Mutations in a minibinder against a gammaproteobacterial dehydrogenase

The target is a dehydrogenase from Gammaproteobacteria, possibly a single domain of it: MQAYNPRHHTLILLKDFEKTVKQGIPFNQEPLGEDEASFLDQLQRIVAGLEDNQSDVQFEGQTWLSRLFRNYPTIAPIMPREVLWYFGGEALHFMPDEEIEKFQKLEELVAEGHDYLETKIAIFNKKDDNTTEH

The starting binder is a 72-residue minibinder: SEEQKKILFKLIKEKKPELSDLKAKLTVKNVINNFGELKKKEHSTEKLKLAVAAFFSGNLEAFRRVKALLAQ

The two are predicted to dock like this:
């Protein structure tokens, strides 16, 4: 049974997000705009807080995610949905209740010993099958 | 504490009436997780109001001040 570490998984996803957004507008500009620099600085603090297991990171992460979705809506779809679920709070505003219910089911099954990745694939691909197949 | 969860739920629904009951219940959990002192002892309704207000403030300094207040 593979142990799932949500903090570590989220850390990896945020580092990948940073690399991806720096390849395009507006975060590839020189000089970088003040708002863009502040946005990336906040992300770097969240990454550091996750690495150090700081308790404040949960609050800063939800606030930063709200900033992403409100201020950079064309980039927001790049963010993996499990990151929104990890931070919760204001990030829940950007998640439909159906998606939230799927993440709740995923956590219940993983707590029972099911594999995270296999279960996630089954739950998130299965909703359309349950409503339209058979 | 179950009584604090009920008070938090009511406060959150008053602050953000647009939240579904599902989201409000999850937000209670998120507030408790962000303010770990809420798990350790019973706090007054006034302190719970401050926690909810700080949680939705988007202000890290305000969050840290309430966190410290709850630890007293």
């Amino acid at each position: 049974m593979q142990a799932y570490n949500p903090r570590h998984h989220t850390l990896i996803l945020l580092k990948d997000f940073e690399k991806t957004v720096k390849q395009g507008i507006p975060f590839n500009q020189e000089p970088l705009g003040e708002d863009e620099a502040s946005f990336l600085d906040q992300l770097q603090r969240i990454v550091a807080g996750l690495e150090d297991n700081q308790s404040d990171v949960q609050f800063e992460g939800q606030t930063w995610l709200s900033r992403l979705f409100r201020n950079y809506p064309t980039i927001a779809p790049i963010m993996p949905r499990e990151v929104l679920w990890y931070f919760g709070g204001e990030a829940l505003h950007f998640m439909p209740d159906e998606e939230i219910e799927k993440f709740q089911k995923l956590e219940e099954l993983v707590a029972e010993g099911h594999d995270y990745l296999e279960t996630k694939i089954a739950i998130f691909n299965k909703k359309d099958d349950n409503t339209t197949e058979h | 504490s179950e009584e604090q969860k009920k008070i938090l739920f009511k406060l959150i629904k008053e602050k953000k009436p647009e939240l579904s009951d599902l989201k409000a219940k999850l937000t209670v959990k998120n507030v408790i997780n962000n303010f770990g002192e809420l798990k350790k002892k019973e706090h007054s309704t006034e302190k719970l109001k401050l926690a909810v207000a700080a949680f939705f403030s988007g202000n890290l300094e305000a969050f840290r001040r309430v966190k410290a207040l709850l630890a007293q």

All structures and binding changes here are computed predictions, not measurements.

Q: Binder Asn34, in helix 2, hydrogen-bonds to the backbone of target Phe59. Is N34H a gain-of-affinity mutation?

A: No, predicted affinity drops sharply, and the variant cannot be placed reliably on the target. A bulkier ring may be unable to reproduce the amide's hydrogen bond. The starting binder remains the parent sequence, the best so far, on which each design is built.

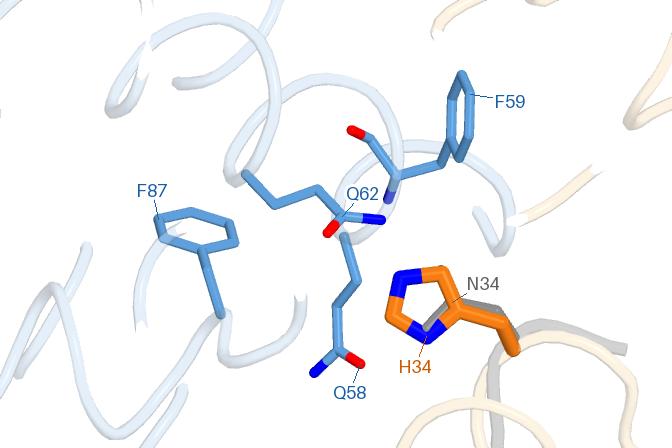
N34H near target Gln58, Phe59, Gln62 and Phe87, with the old side chain gray, the new one orange and target residues blue. Dashes in these pictures mark polar contacts in a single prediction; the text follows the consensus of the predictions, so the two can differ.

Q: Binder Phe55, in helix 4, rests against target Gln62 and Gly89. Would F55P hurt how the binder sticks?

A: Yes, it is predicted to hurt badly, leaving no dependable binding mode. Proline removes the broad aromatic surface that probably fills this site, and may also distort the helix.

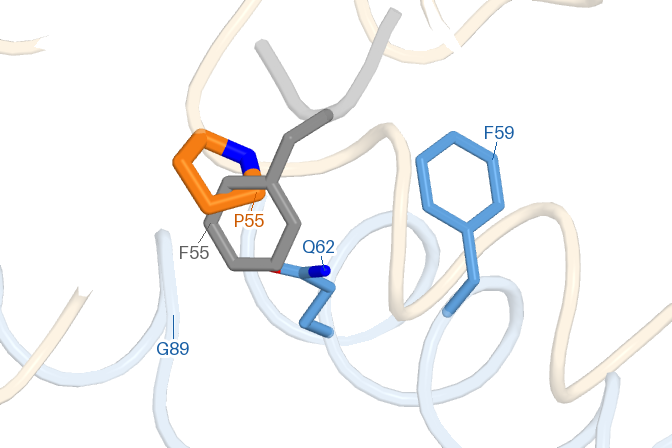
F55P laid onto the earlier design's pose, with target Phe59, Gln62 and Gly89.

Q: Binder Asn59, in a loop, grazes target Phe59, while binder Phe63, in helix 5, lies against target Asp56 and Phe59. How does a design with N59Q and F63M fare against the parent sequence?

A: It fares far worse in the prediction, and its placement is uncertain. Losing aromatic packing is a plausible cause, but the mutations' effects cannot be separated.

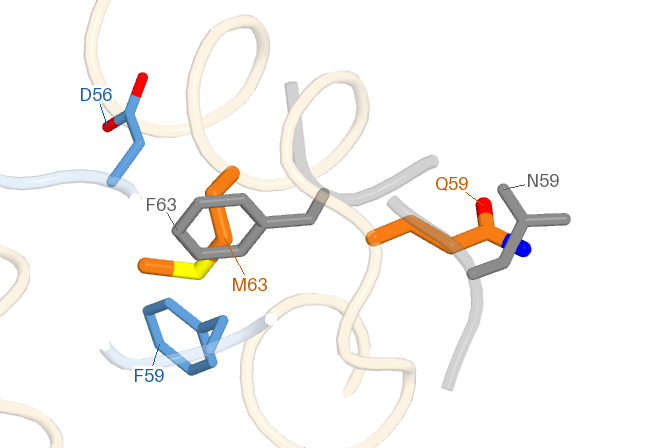
N59Q and F63M with target Asp56 and Phe59.

Q: What's the verdict on N59L alone, at the same binder loop position at the edge of target Phe59?

A: Unfavourable, with weaker predicted binding and no trustworthy arrangement of the complex. Such slight contact explains little. Asparagine may instead support the loop's shape, since it adopts backbone conformations that other residues tolerate less well.

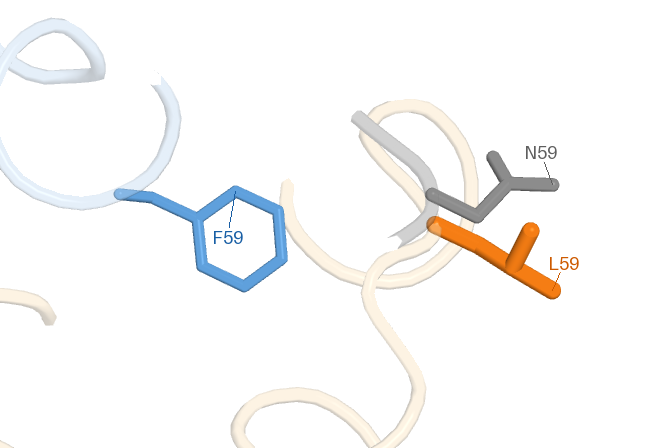
N59L beside target Phe59.

Q: Binder Leu22, in helix 2, nestles against target Asp97, Ile100 and Glu101, and binder Arg64, in helix 5, packs and forms a salt bridge with target Asp56. How does a design with L22F and R64A compare with the parent sequence?

A: It falls far short in predicted affinity, with no convincing fit. The larger ring could crowd its site, and alanine cannot form the salt bridge. Either or both may be responsible.

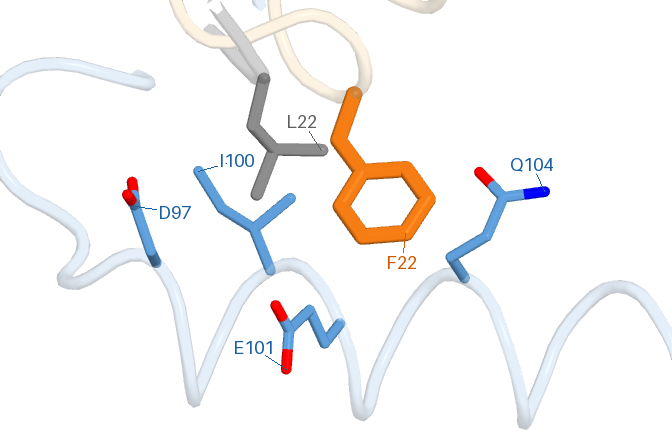
L22F with target Asp97, Ile100, Glu101 and Gln104.

Q: Binder Ile7, in helix 1, has no lasting contact with the target, and binder Thr27, in helix 2, only brushes target Leu92. What consequence do I7V and T27I together have for binding?

A: Predicted binding becomes stronger, and this design becomes the parent sequence. Val7 stays off the interface, while Ile27 settles against target Gly89. The backbone of binder Phe55 gains a hydrogen bond to target Gln62 and binder Phe56 meets target Glu90, although binder Leu26 leaves target Ile100. A nonpolar side chain plausibly suits the surface that glycine leaves open, but neither mutation is tested alone.

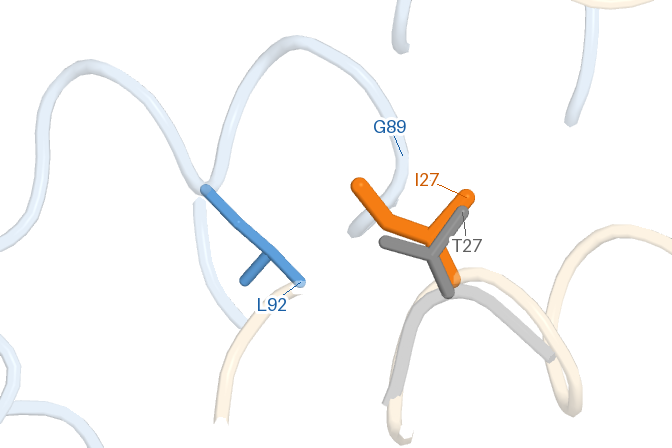
T27I with target Gly89 and Leu92.

Q: Binder Lys67, in helix 5, hydrogen-bonds to target Ser55 and forms a salt bridge with target Asp56. Is K67N a gain-of-affinity mutation?

A: No, it reduces predicted affinity. Asn67 holds no regular contact, and the hydrogen bond from binder Phe55 to target Gln62 also disappears. Asparagine probably lacks the reach and charge needed to engage the aspartate.

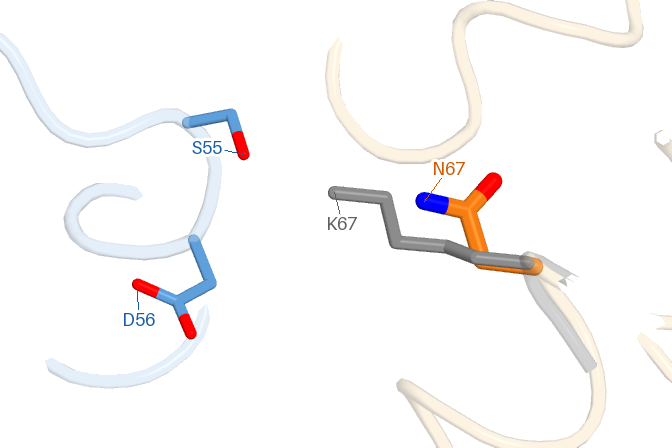
K67N with target Ser55 and Asp56.

Q: Binder Leu69, in helix 5, makes no persistent contact with the target. Would L69F hurt binding?

A: No, it should actually help, and it joins the parent sequence. Phe69 also stays off the target. Binder Asn34 switches its hydrogen bond from the backbone of target Phe59 to target Gln58, which binder Phe55 now touches too, and binder Asn30 parts from target Gly88. The effect seems indirect, perhaps through packing within the binder.

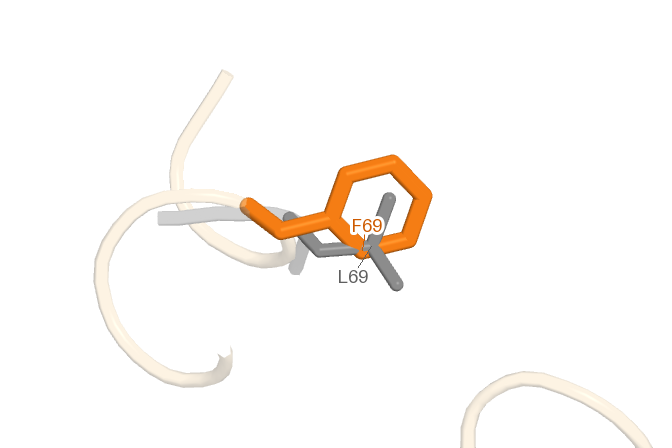
L69F, with no target residue close enough to be drawn.

Q: Binder Leu22 still sits against target Asp97, Ile100 and Glu101. How does the L22Q design fare against the parent sequence?

A: It fares much worse in the prediction. Gln22 keeps touching target Ile100 and hydrogen-bonds to target Gln104, but leaves Asp97 and Glu101. Nearby, binder Ser20 loses its hydrogen bond to target Asp97, and binder Lys23 comes off target Leu92. The new polar contact apparently cannot replace leucine's snug nonpolar fit.

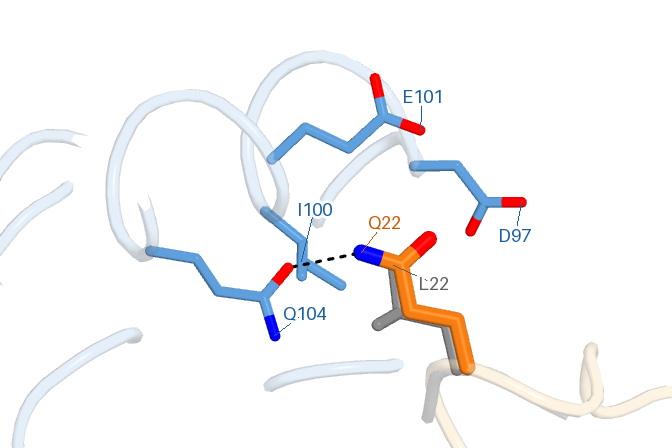
L22Q with target Asp97, Ile100, Glu101 and Gln104.

Q: Binder Ser20, in a loop, hydrogen-bonds to target Asp97. What's the verdict on S20Y?

A: Strongly unfavourable, with much weaker predicted binding and no well-defined complex. Tyrosine keeps a hydroxyl but carries it on a large ring, probably too far out to serve the same partner.

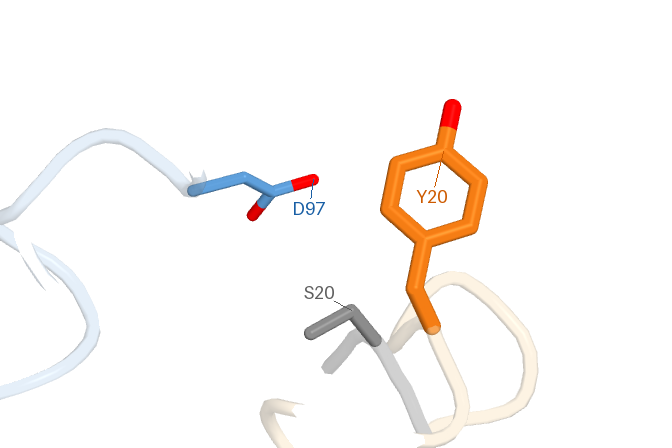
S20Y beside target Asp97.

Q: Binder Leu22 touches the acidic target residues Asp97 and Glu101 as well as Ile100. How does the L22R design compare with the parent sequence in affinity?

A: It is predicted to fall well short. Arg22 lies against target Ile100 and Glu101 and forms a salt bridge with the latter, but no longer packs on Asp97. Farther away, binder Phe55 loses touch with target Gln58. As with glutamine, leucine's compact nonpolar shape seems worth more than an added polar interaction.

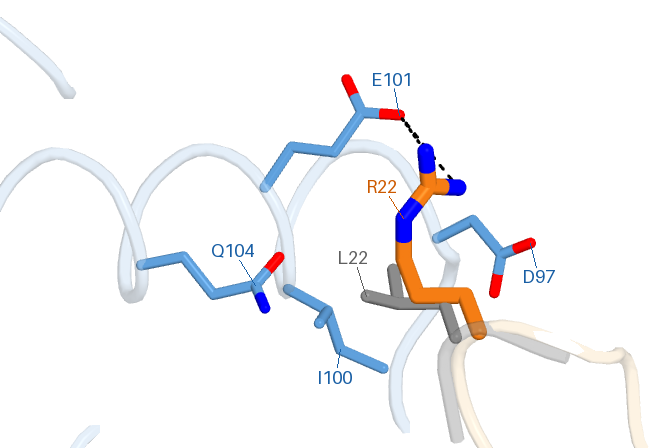
L22R with target Asp97, Ile100, Glu101 and Gln104.

Q: Binder Gln4, in helix 1, has no stable contact with the target. What consequence does Q4N have for binding?

A: Predicted binding becomes stronger, so Q4N is carried into the parent sequence. Asn4 does not engage the target either, and the contacts offer no explanation for the gain.

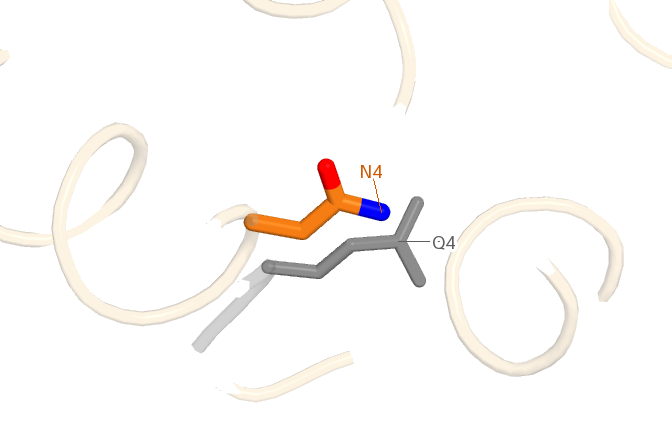
Q4N, with no target residue near enough to be shown.

Q: Binder Phe56, in helix 4, leans on target Glu90, and binder Leu60, in helix 5, covers target Phe59 and Glu60. Do F56L and L60H together raise affinity?

A: No, predicted affinity falls steeply. Leu56 scarcely reaches target Glu90, and His60 keeps target Phe59 but loses Glu60. Binder Phe63 picks up target Asp56, but binder Ile27 leaves target Gly89, and binder Phe55 and Lys67 lose their hydrogen bond and salt bridge, respectively. Reduced nonpolar packing may loosen the interface, though each mutation's share is unknown.

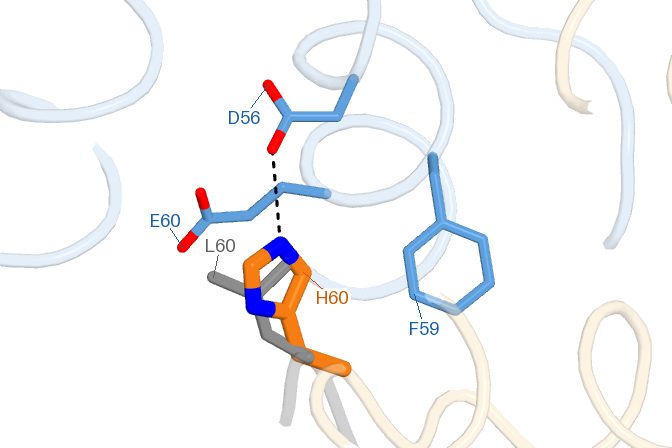
L60H with target Asp56, Phe59 and Glu60.

Q: Binder Phe55 now spans target Gln58, Gln62 and Gly89, and its backbone hydrogen-bonds to Gln62. Would F55T hurt binding?

A: Yes, it is predicted to hurt a great deal. Thr55 merely skims target Phe59 and Glu90. Binder Leu26 leaves target Trp85, and binder Asn30 and Asn34 lose their hydrogen bonds, although Asn30 now rests on target Gly89. Together with the proline result, this suggests that a large side chain here anchors the surrounding contacts.

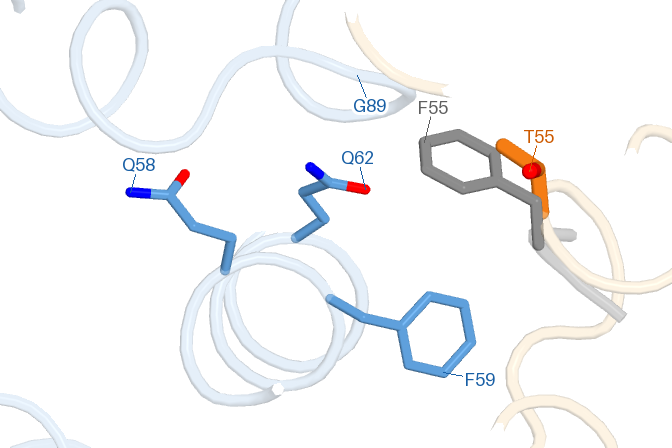
F55T with target Gln58, Phe59, Gln62 and Gly89.

Q: Binder Leu22 fits against target Asp97, Ile100 and Glu101, and binder Phe63 against target Phe59. How does a design with L22I and F63L fare against the parent sequence?

A: It fares far worse in the prediction, with no reliable docking arrangement. Both replacements are nonpolar, so shape may matter: isoleucine branches closer to the backbone, and leucine lacks phenylalanine's flat ring. Neither can be blamed individually.

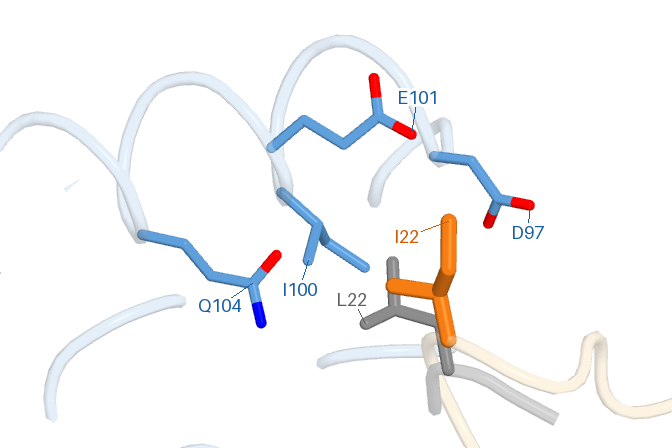
L22I with target Asp97, Ile100, Glu101 and Gln104.

Q: Binder Leu60 lies across target Phe59 and Glu60. What's the verdict on L60A?

A: Unfavourable, with weaker predicted binding. Ala60 hardly reaches either residue, and binder Lys67 loses its salt bridge with target Asp56. Leucine's nonpolar bulk probably helps seat helix 5 against the target.

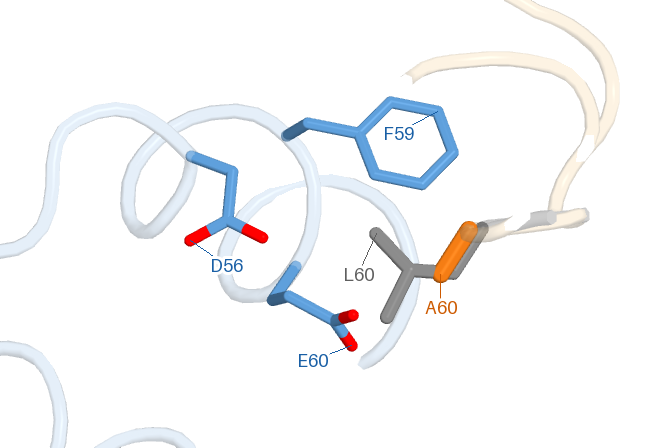
L60A with target Asp56, Phe59 and Glu60.

The best design overall carries Q4N, I7V, T27I and L69F, and is predicted to bind far better than the start, with a confidently modelled interface: SEENKKVLFKLIKEKKPELSDLKAKLIVKNVINNFGELKKKEHSTEKLKLAVAAFFSGNLEAFRRVKAFLAQ

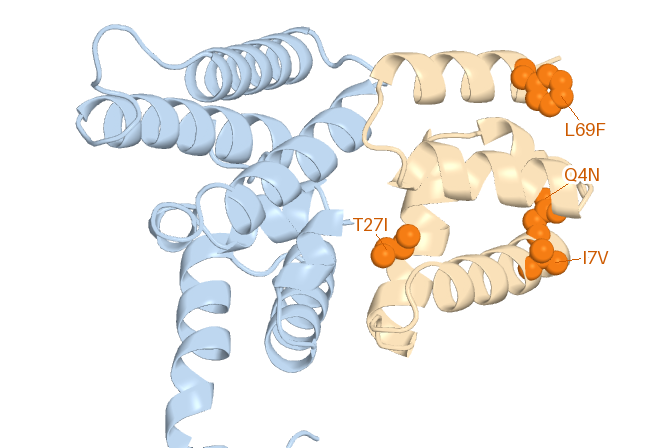
The whole final complex, with the target pale blue, the binder pale orange and the side chains that differ from the start as orange spheres.

The predictions favor a binder with closely fitted nonpolar side chains: Leu22 against target Ile100, aromatic Phe55 across target Gln58, Gln62 and Gly89, and Leu60 over target Phe59. Binder Leu26 on target Trp85 and Leu92, Ile27 on Gly89, Phe56 on Glu90 and Phe63 on Phe59 extend this packing, though none is tested alone.

Around it, the modelled interface pairs long, positive side chains with the target's aspartates: binder Lys23 with Asp97, and binder Arg64 and Lys67 with Asp56. Small polar binder residues supply hydrogen bonds, from Ser20 to target Asp97, Asn30 to the backbone of target Gly89, and Asn34 to target Gln58.

The predictions argue against polar or charged replacements for binder Leu22, shrinking Phe55 or Leu60, bulky rings at positions 20 and 34, removing the charge at 67, and replacing loop Asn59. They favor leaving these positions intact while exploring weakly engaged ones and those away from the interface.